# Minibinder variants against an ABM domain-containing protein

The target is an ABM domain-containing protein from the Terrabacteria group.

Target sequence: MNKDKKMTHTSMAYFSCKEGMGEVLLPAVLEGLTETRAFEGNLSIHTFVDQDNSDRIILWEQWATRENYEAYLHWRVETGMIEGLTPFLTEPPQFTHLEPKD

Starting binder sequence: NKEEKKKTKIRLFKILLKYYFRLIYLNRAILAFRRGGKVLGDDGPKTLTPEEAKEYEEEAEELAKKIAETKKEIEQ

The predicted pose of the binder on its target:
Amino acid sequence: MNKDKKMTHTSMAYFSCKEGMGEVLLPAVLEGLTETRAFEGNLSIHTFVDQDNSDRIILWEQWATRENYEAYLHWRVETGMIEGLTPFLTEPPQFTHLEPKD
Amino acid sequence: NKEEKKKTKIRLFKILLKYYFRLIYLNRAILAFRRGGKVLGDDGPKTLTPEEAKEYEEEAEELAKKIAETKKEIEQ
């Protein structure tokens, strides 16, 4: 049906936490990944913390399709996760839609 | 006193995070109830009764108040 079906959808999500809040938020992020990994279309998700800035959390994600990822994000907004993260962040979370180049 | 203020602020943020996680769970369950009664649990599907859904809605309202109070305390 769709030739793009061979290519998975890659996303990087960036959370810029307020000073000292990365350590506070990280366990909650990790706990929430259970629901992420169970969501339709999720293939993988891995969490990173910048070694030079412990208040910067990065999620590296693979989804079967971009539509799967966007439905997941919509569900997180609808259930209040994004609103719940806002007090801990210096700016809104950055969500990306990445095109592989190799 | 600076260290005590920092510890108090971290404690308040942890409390706030606990409230939001509970609220997210309640919203998920209420949404599922409204859309057909399907709720995804750790051990499989479960269906809220109308009485349980009402109790969850009331808890969500109370949590919203606690969240607002905690945010004010964090902001001083």

All structures and binding effects described here are computed predictions, not experimental findings.

## L17A + Y20N + N27M

Carrying L17A + Y20N + N27M, the modelled complex appears less stable than that of the starting design, which remains the incumbent. At the start, binder L17 rests against target V24, L25, A28 and F88, binder Y20 lies over target E83 and G84, and binder N27 hydrogen-bonds to the backbone of target T79. The variant cannot be placed reliably on the target. Shrinking the leucine plausibly costs hydrophobic packing, but no swap can be blamed individually.

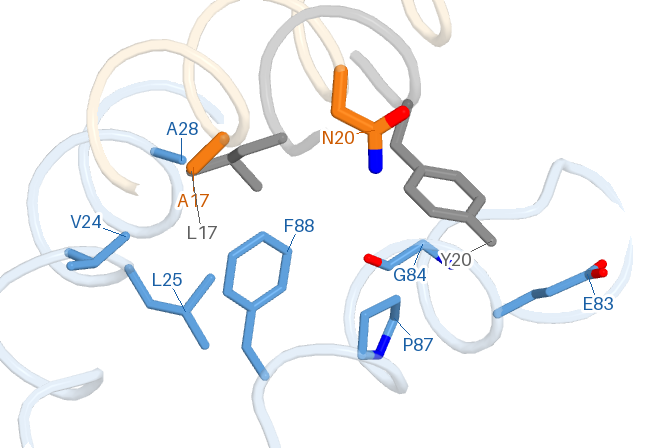
L17A + Y20N near target V24, L25, A28, E83, G84 and F88, with old side chains in gray, new ones in orange and target residues in blue. These views use one predicted model apiece and draw its polar contacts as dashes; a bond that most other predictions lack is treated as absent in the text.

## F21E

With F21E, the binder is predicted to be greatly improved in binding, and this variant becomes the incumbent. The phenylalanine contacts target A28, E31 and M81. The glutamate gives up that packing and puts a negative charge near target E31, so the contacts do not explain the gain. One possibility is that the bulky, rigid ring fits poorly enough for its removal to outweigh the repulsion.

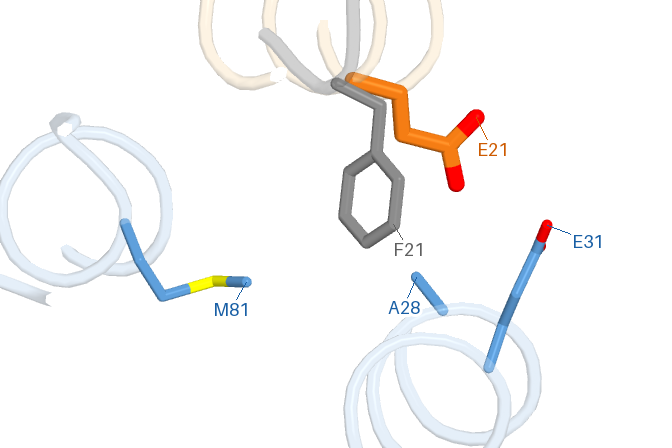
F21E beside target A28, E31 and M81.

## L17I

The L17I variant is predicted to bind more weakly than the incumbent, so leucine stays. Isoleucine keeps target V24 and F88 but trades target A28 for L25. Contacts also shift along the binder's first helix, where K14 loses target V24 while F13 gains target P87. Since the two side chains are similarly hydrophobic, shape is the likely issue: isoleucine branches closer to the backbone.

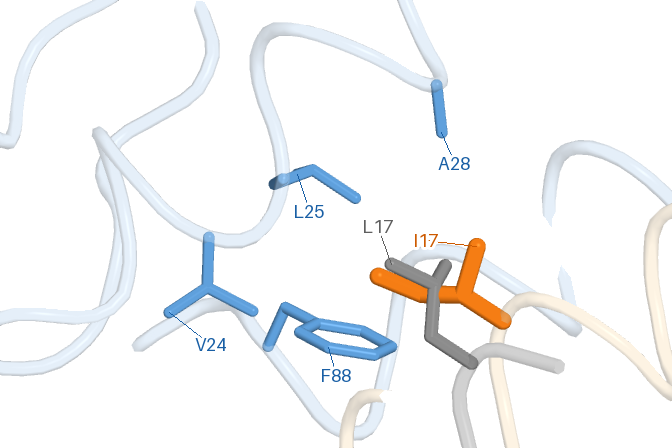
L17I among target V24, L25, A28 and F88.

## E21M

In the E21M variant, the computed interaction with the target is strengthened, making it the new incumbent. The like-charge pairing with target E31 disappears, the methionine settles against target A28, and binder F13 picks up target P87. A flexible, uncharged chain probably supplies packing here without the bulk of phenylalanine or the repulsion of glutamate.

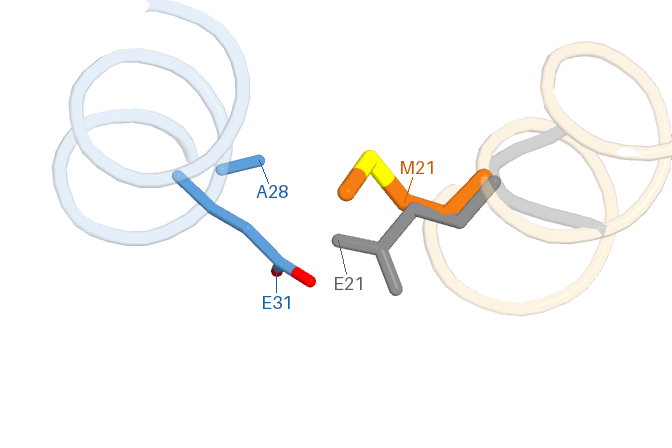
E21M next to target A28 and E31.

## Y20V

Y20V is expected to leave binding as is, and the incumbent stands. Valine covers target G84 as tyrosine does, and K71 on the binder's second helix gains contact with target P87. Glycine has no side chain, and a compact residue seems sufficient to cover this stretch of target helix.

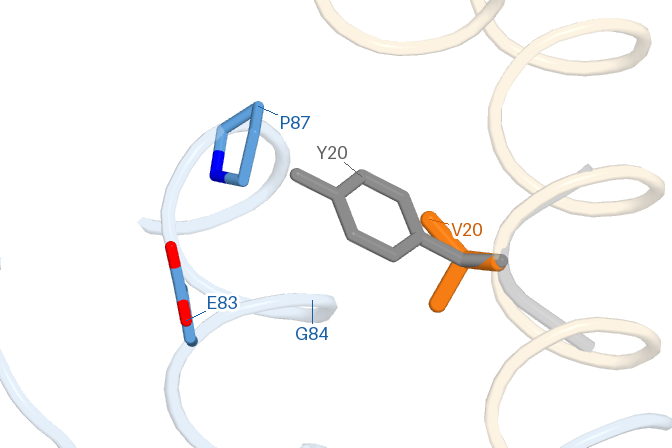
Y20V with target E83, G84 and P87.

## L31M

L31M likely disfavors complex formation in the model and is not kept. Binder L31 leans on target E78, while methionine reaches target T79 as well. The wider contact does not account for the loss, though the more flexible chain may cost more to hold in place.

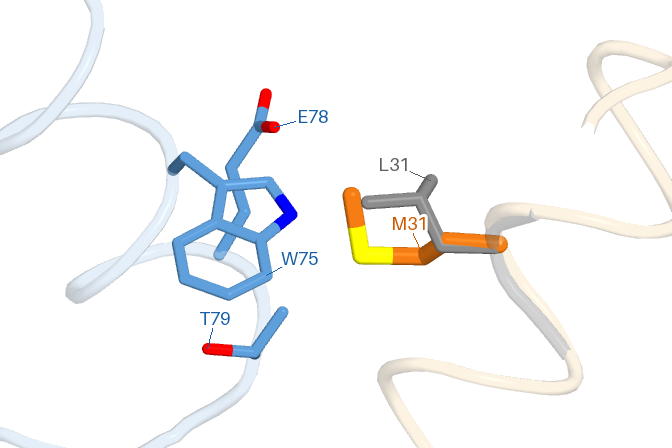
L31M near target W75, E78 and T79.

## I10H

Carrying I10H, the modelled complex appears about as stable as the incumbent's, and the swap is left behind. Binder I10 only grazes target M21, a loop residue, whereas histidine lies against target V24. This modest contact at the end of the interface seems to add little.

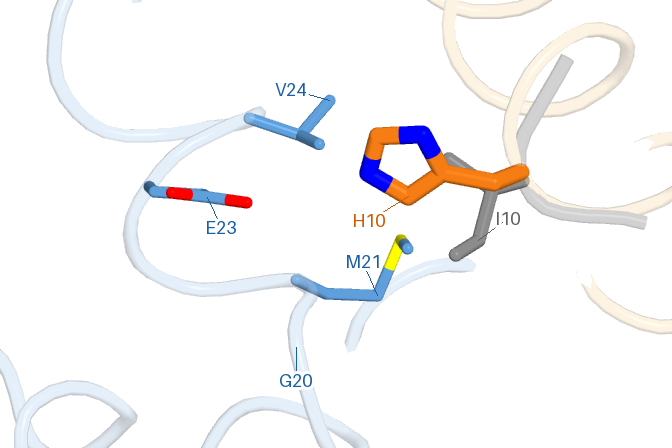
I10H beside target G20, M21, E23 and V24.

## L16H

With L16H, the binder is severely impaired in predicted binding relative to the incumbent, which keeps its leucine. Binder L16 sits against target P87 and F88, and the histidine variant has no dependable bound arrangement. Proline and phenylalanine present a nonpolar surface, which probably offers a polar imidazole ring nothing in return for the water it must shed.

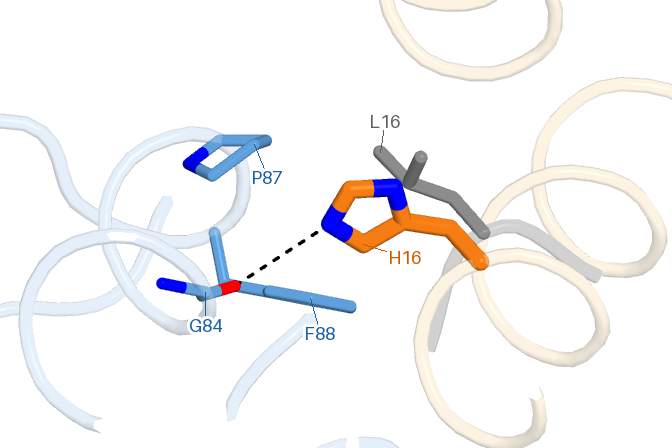
L16H with target G84, P87 and F88.

## R35Y

All told, the R35Y variant is computed to bind more weakly and is set aside. Binder R35 forms a salt bridge with target E78, while tyrosine finds no lasting contact with the target. Losing the charge pair without gaining any packing is the simplest explanation.

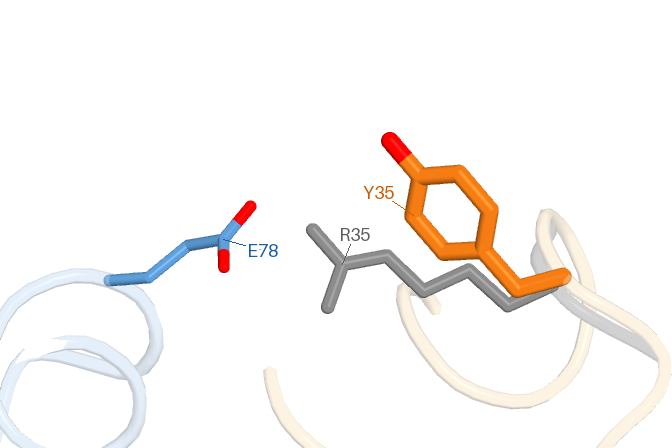
R35Y and target E78.

## L31Y

In the L31Y variant, the predicted interaction is preserved, and the incumbent does not change. Tyrosine keeps the leucine's contact with target E78 and extends to target W75 and T79, but binder R35 loses its salt bridge to target E78. The broader packing and the lost charge pair may roughly cancel.

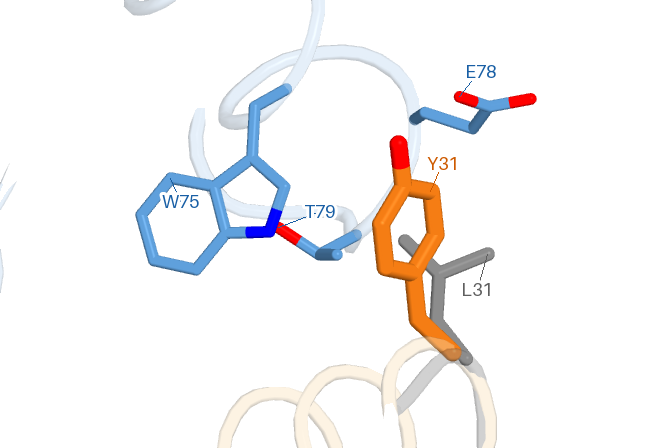
L31Y alongside target W75, E78 and T79.

## L31K

L31K is expected to weaken binding sharply and is dropped. Lysine might seem a natural partner for target E78, yet it merely brushes the residue that leucine rests on. Elsewhere, binder F13 and L16 lose target P87, and binder M21 shifts from target A28 to M81. Position 31 appears to need nonpolar packing more than a complementary charge, and it may influence how the whole helix sits.

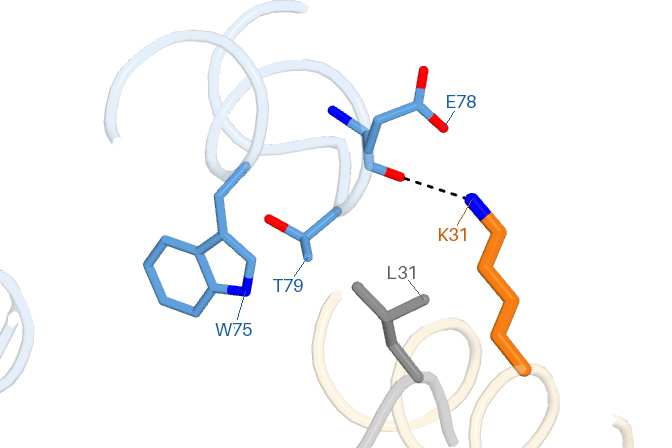
L31K with target W75, E78 and T79.

## N27Y

N27Y is predicted to strongly disfavor complex formation, so asparagine stays. Tyrosine still touches target T79 but lacks the asparagine's hydrogen bond to that residue's backbone, and binder F13 loses target P87. In this incumbent, the hydrogen bond may be an important anchor, although the size of the ring could also contribute.

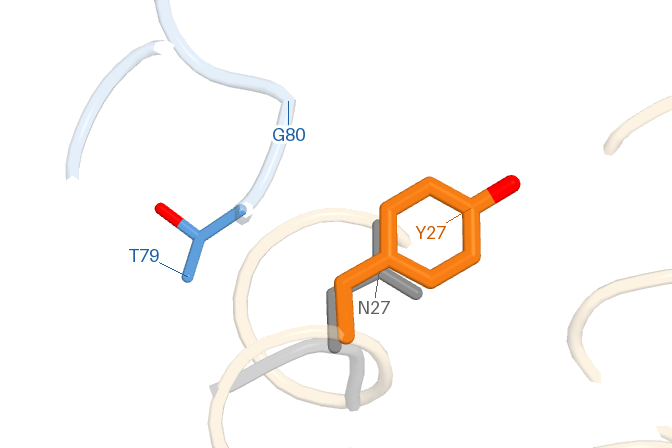
N27Y near target T79 and G80.

## L31Q

Carrying L31Q, the modelled complex appears far less stable than the incumbent's, and leucine is retained. Glutamine only skims target E78 and T79, and the salt bridge from binder R35 to target E78 is lost. Unlike tyrosine, it provides no real packing in exchange. Together with L31K, this suggests that flexible, polar-tipped side chains suit the position poorly.

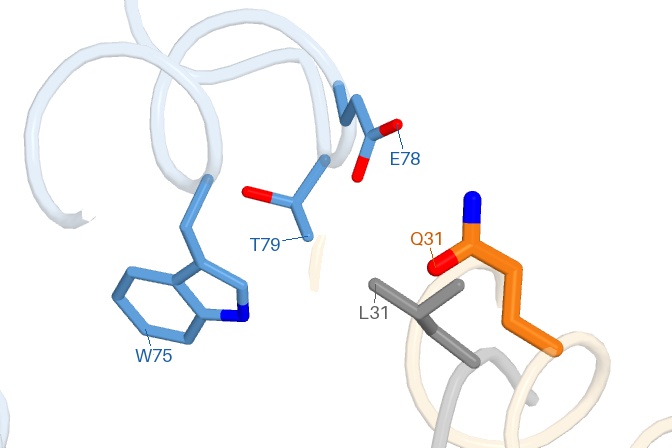
L31Q beside target W75, E78 and T79.

## I10Y + Y20V + I24N

With I10Y + Y20V + I24N, the binder is improved in predicted binding, and all three swaps pass into the new incumbent. Where isoleucine hardly reaches the target loop, binder Y10 lies against target M21 and V24 and hydrogen-bonds to target E23. Binder V20 still covers target G84. At binder position 24, asparagine gives up the isoleucine's contact with target G80, keeps target M81 and adds a hydrogen bond to the backbone of target T79. Binder M21 also gains target M81.

Y20V is neutral alone, which points toward the new hydrogen bonds and loop packing as the source of the gain. Neither I10Y nor I24N is tested separately, so the credit cannot be divided.

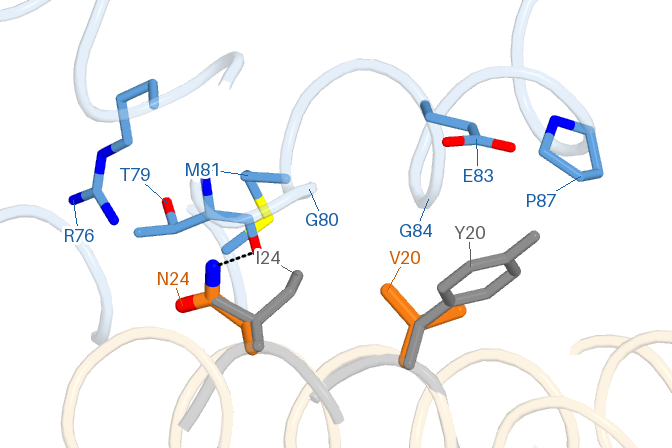
Y20V + I24N with target T79, G80, M81, E83, G84 and P87.

## L17F + V20A + L31E

The L17F + V20A + L31E variant is predicted to bind much more weakly and is discarded. Its placement is too uncertain to assign contacts. In the incumbent, binder L17 fits among target V24, L25, A28 and F88, binder V20 covers target G84, and binder L31 meets target E78. Phenylalanine could crowd its site, alanine could leave a gap, and glutamate could repel target E78, but these effects cannot be separated.

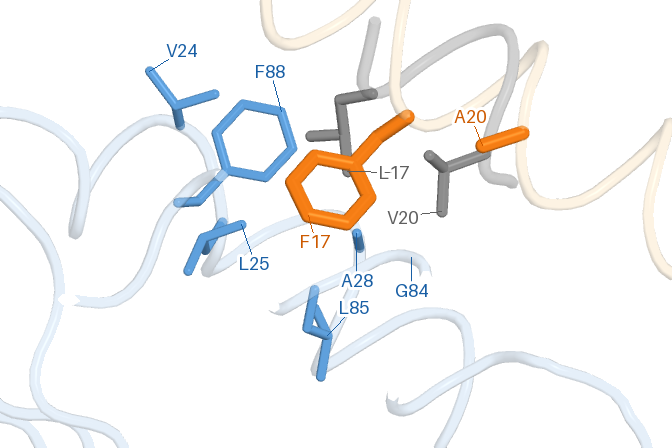
L17F + V20A among target V24, L25, A28, G84, L85 and F88.

## F13Y

In the F13Y variant, the computed interaction is about as strong as before, and the incumbent keeps phenylalanine. Either ring contacts target M21 and F88, though tyrosine lets go of target P87. The shared aromatic ring probably does the useful work, with no evident target partner for the added hydroxyl.

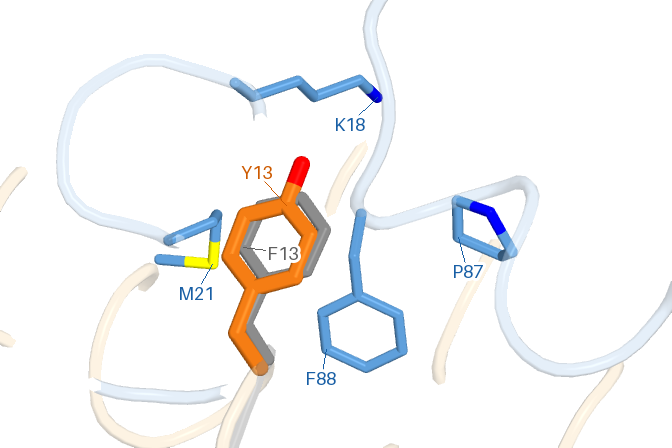
F13Y near target K18, M21, P87 and F88.

## R28Q

R28Q is expected to leave binding essentially unchanged and is not adopted. Binder R28 forms a salt bridge with target E35 and lies along target W75 and T79, but it also sits near the positive charge of target R76. Glutamine keeps the packing against target W75 and T79, and binder N24 gains a further hydrogen bond to target T79. That bond and the relief from repulsion may offset the lost salt bridge.

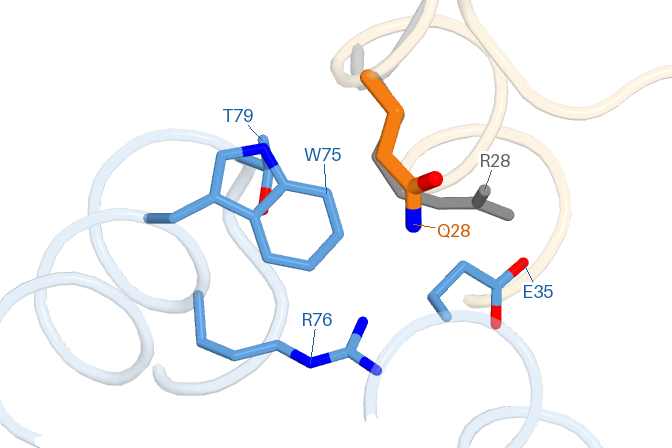
R28Q with target E35, W75, R76 and T79.

## N27F

N27F likely leaves complex formation unaffected in the model, and the incumbent stands. Phenylalanine stays against target T79 while losing the backbone hydrogen bond, much as tyrosine does in the far poorer N27Y variant. The incumbent now carries N24, however, which also bonds to the backbone of target T79 and may make the bond from position 27 dispensable. This remains an inference, because both the ring and the surrounding sequence differ.

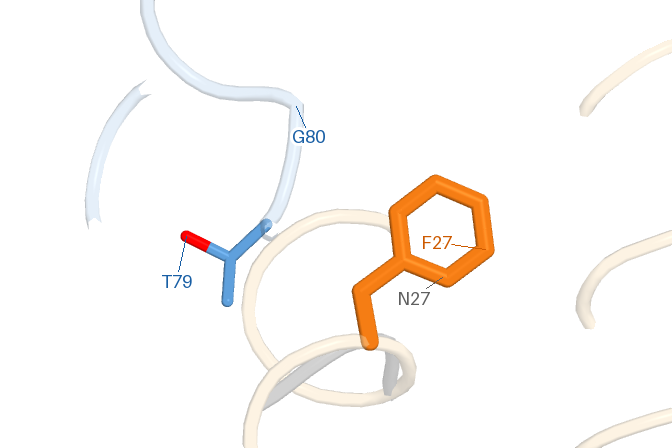
N27F beside target T79 and G80.

## N27S

Carrying N27S, the modelled complex appears about as stable as the incumbent's, so asparagine is retained. Serine also touches target T79 without the backbone hydrogen bond. That a small polar residue and a large nonpolar one are equally tolerated fits the idea that binder N24 now supplies the anchor.

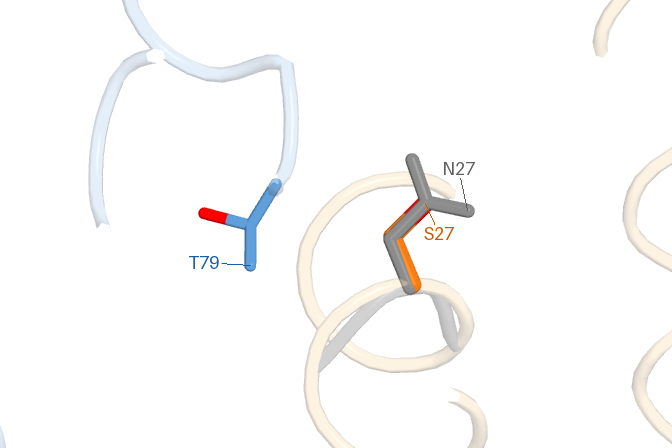
N27S and target T79.

## The resulting design

The best design overall carries I10Y + Y20V + F21M + I24N relative to the start. It is predicted to bind far better than the starting design, and its interface is modelled with confidence.

Final binder sequence: NKEEKKKTKYRLFKILLKYVMRLNYLNRAILAFRRGGKVLGDDGPKTLTPEEAKEYEEEAEELAKKIAETKKEIEQ

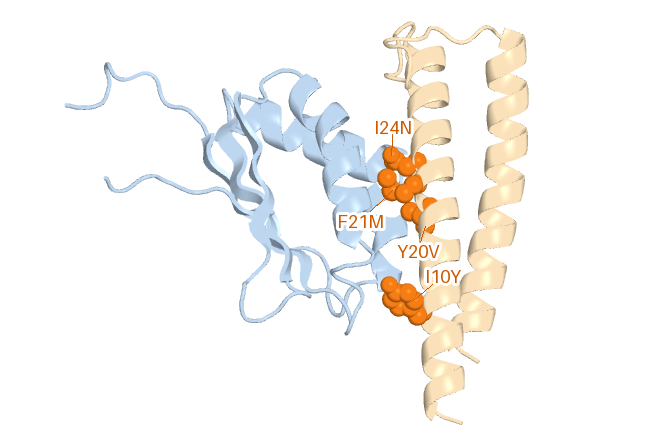
The whole final complex, with the target in pale blue, the binder in pale orange and the side chains changed by I10Y + Y20V + F21M + I24N as orange spheres.

## What this target wants from a binder

The predictions favor a long binder helix with a hydrophobic patch at F13, L16 and L17, facing target M21, V24, L25, A28, P87 and F88. Binder position 13 accepts phenylalanine or tyrosine, while 16 and 17 do best with leucine among the residues tried. At binder position 21, flexible, neutral methionine is preferred against target A28 and M81, and valine is enough at position 20.

Farther along, the predictions favor a hydrogen bond to the backbone of target T79, available from binder N24 or N27. In the design containing N24, position 27 tolerates phenylalanine or serine. Target E78 is well served by binder L31 for packing and R35 for charge, with tyrosine an even trade at 31. Binder position 28 takes arginine or glutamine. At the other end, binder Y10 engages the target loop around E23, though its benefit is seen only in combination with other swaps.

The predictions argue against histidine at binder position 16, isoleucine at 17, phenylalanine or glutamate at 21, tyrosine at 27 alongside I24, and tyrosine at 35. At position 31, methionine is disfavored, and lysine and glutamine much more so, even though the neighboring target residue is acidic.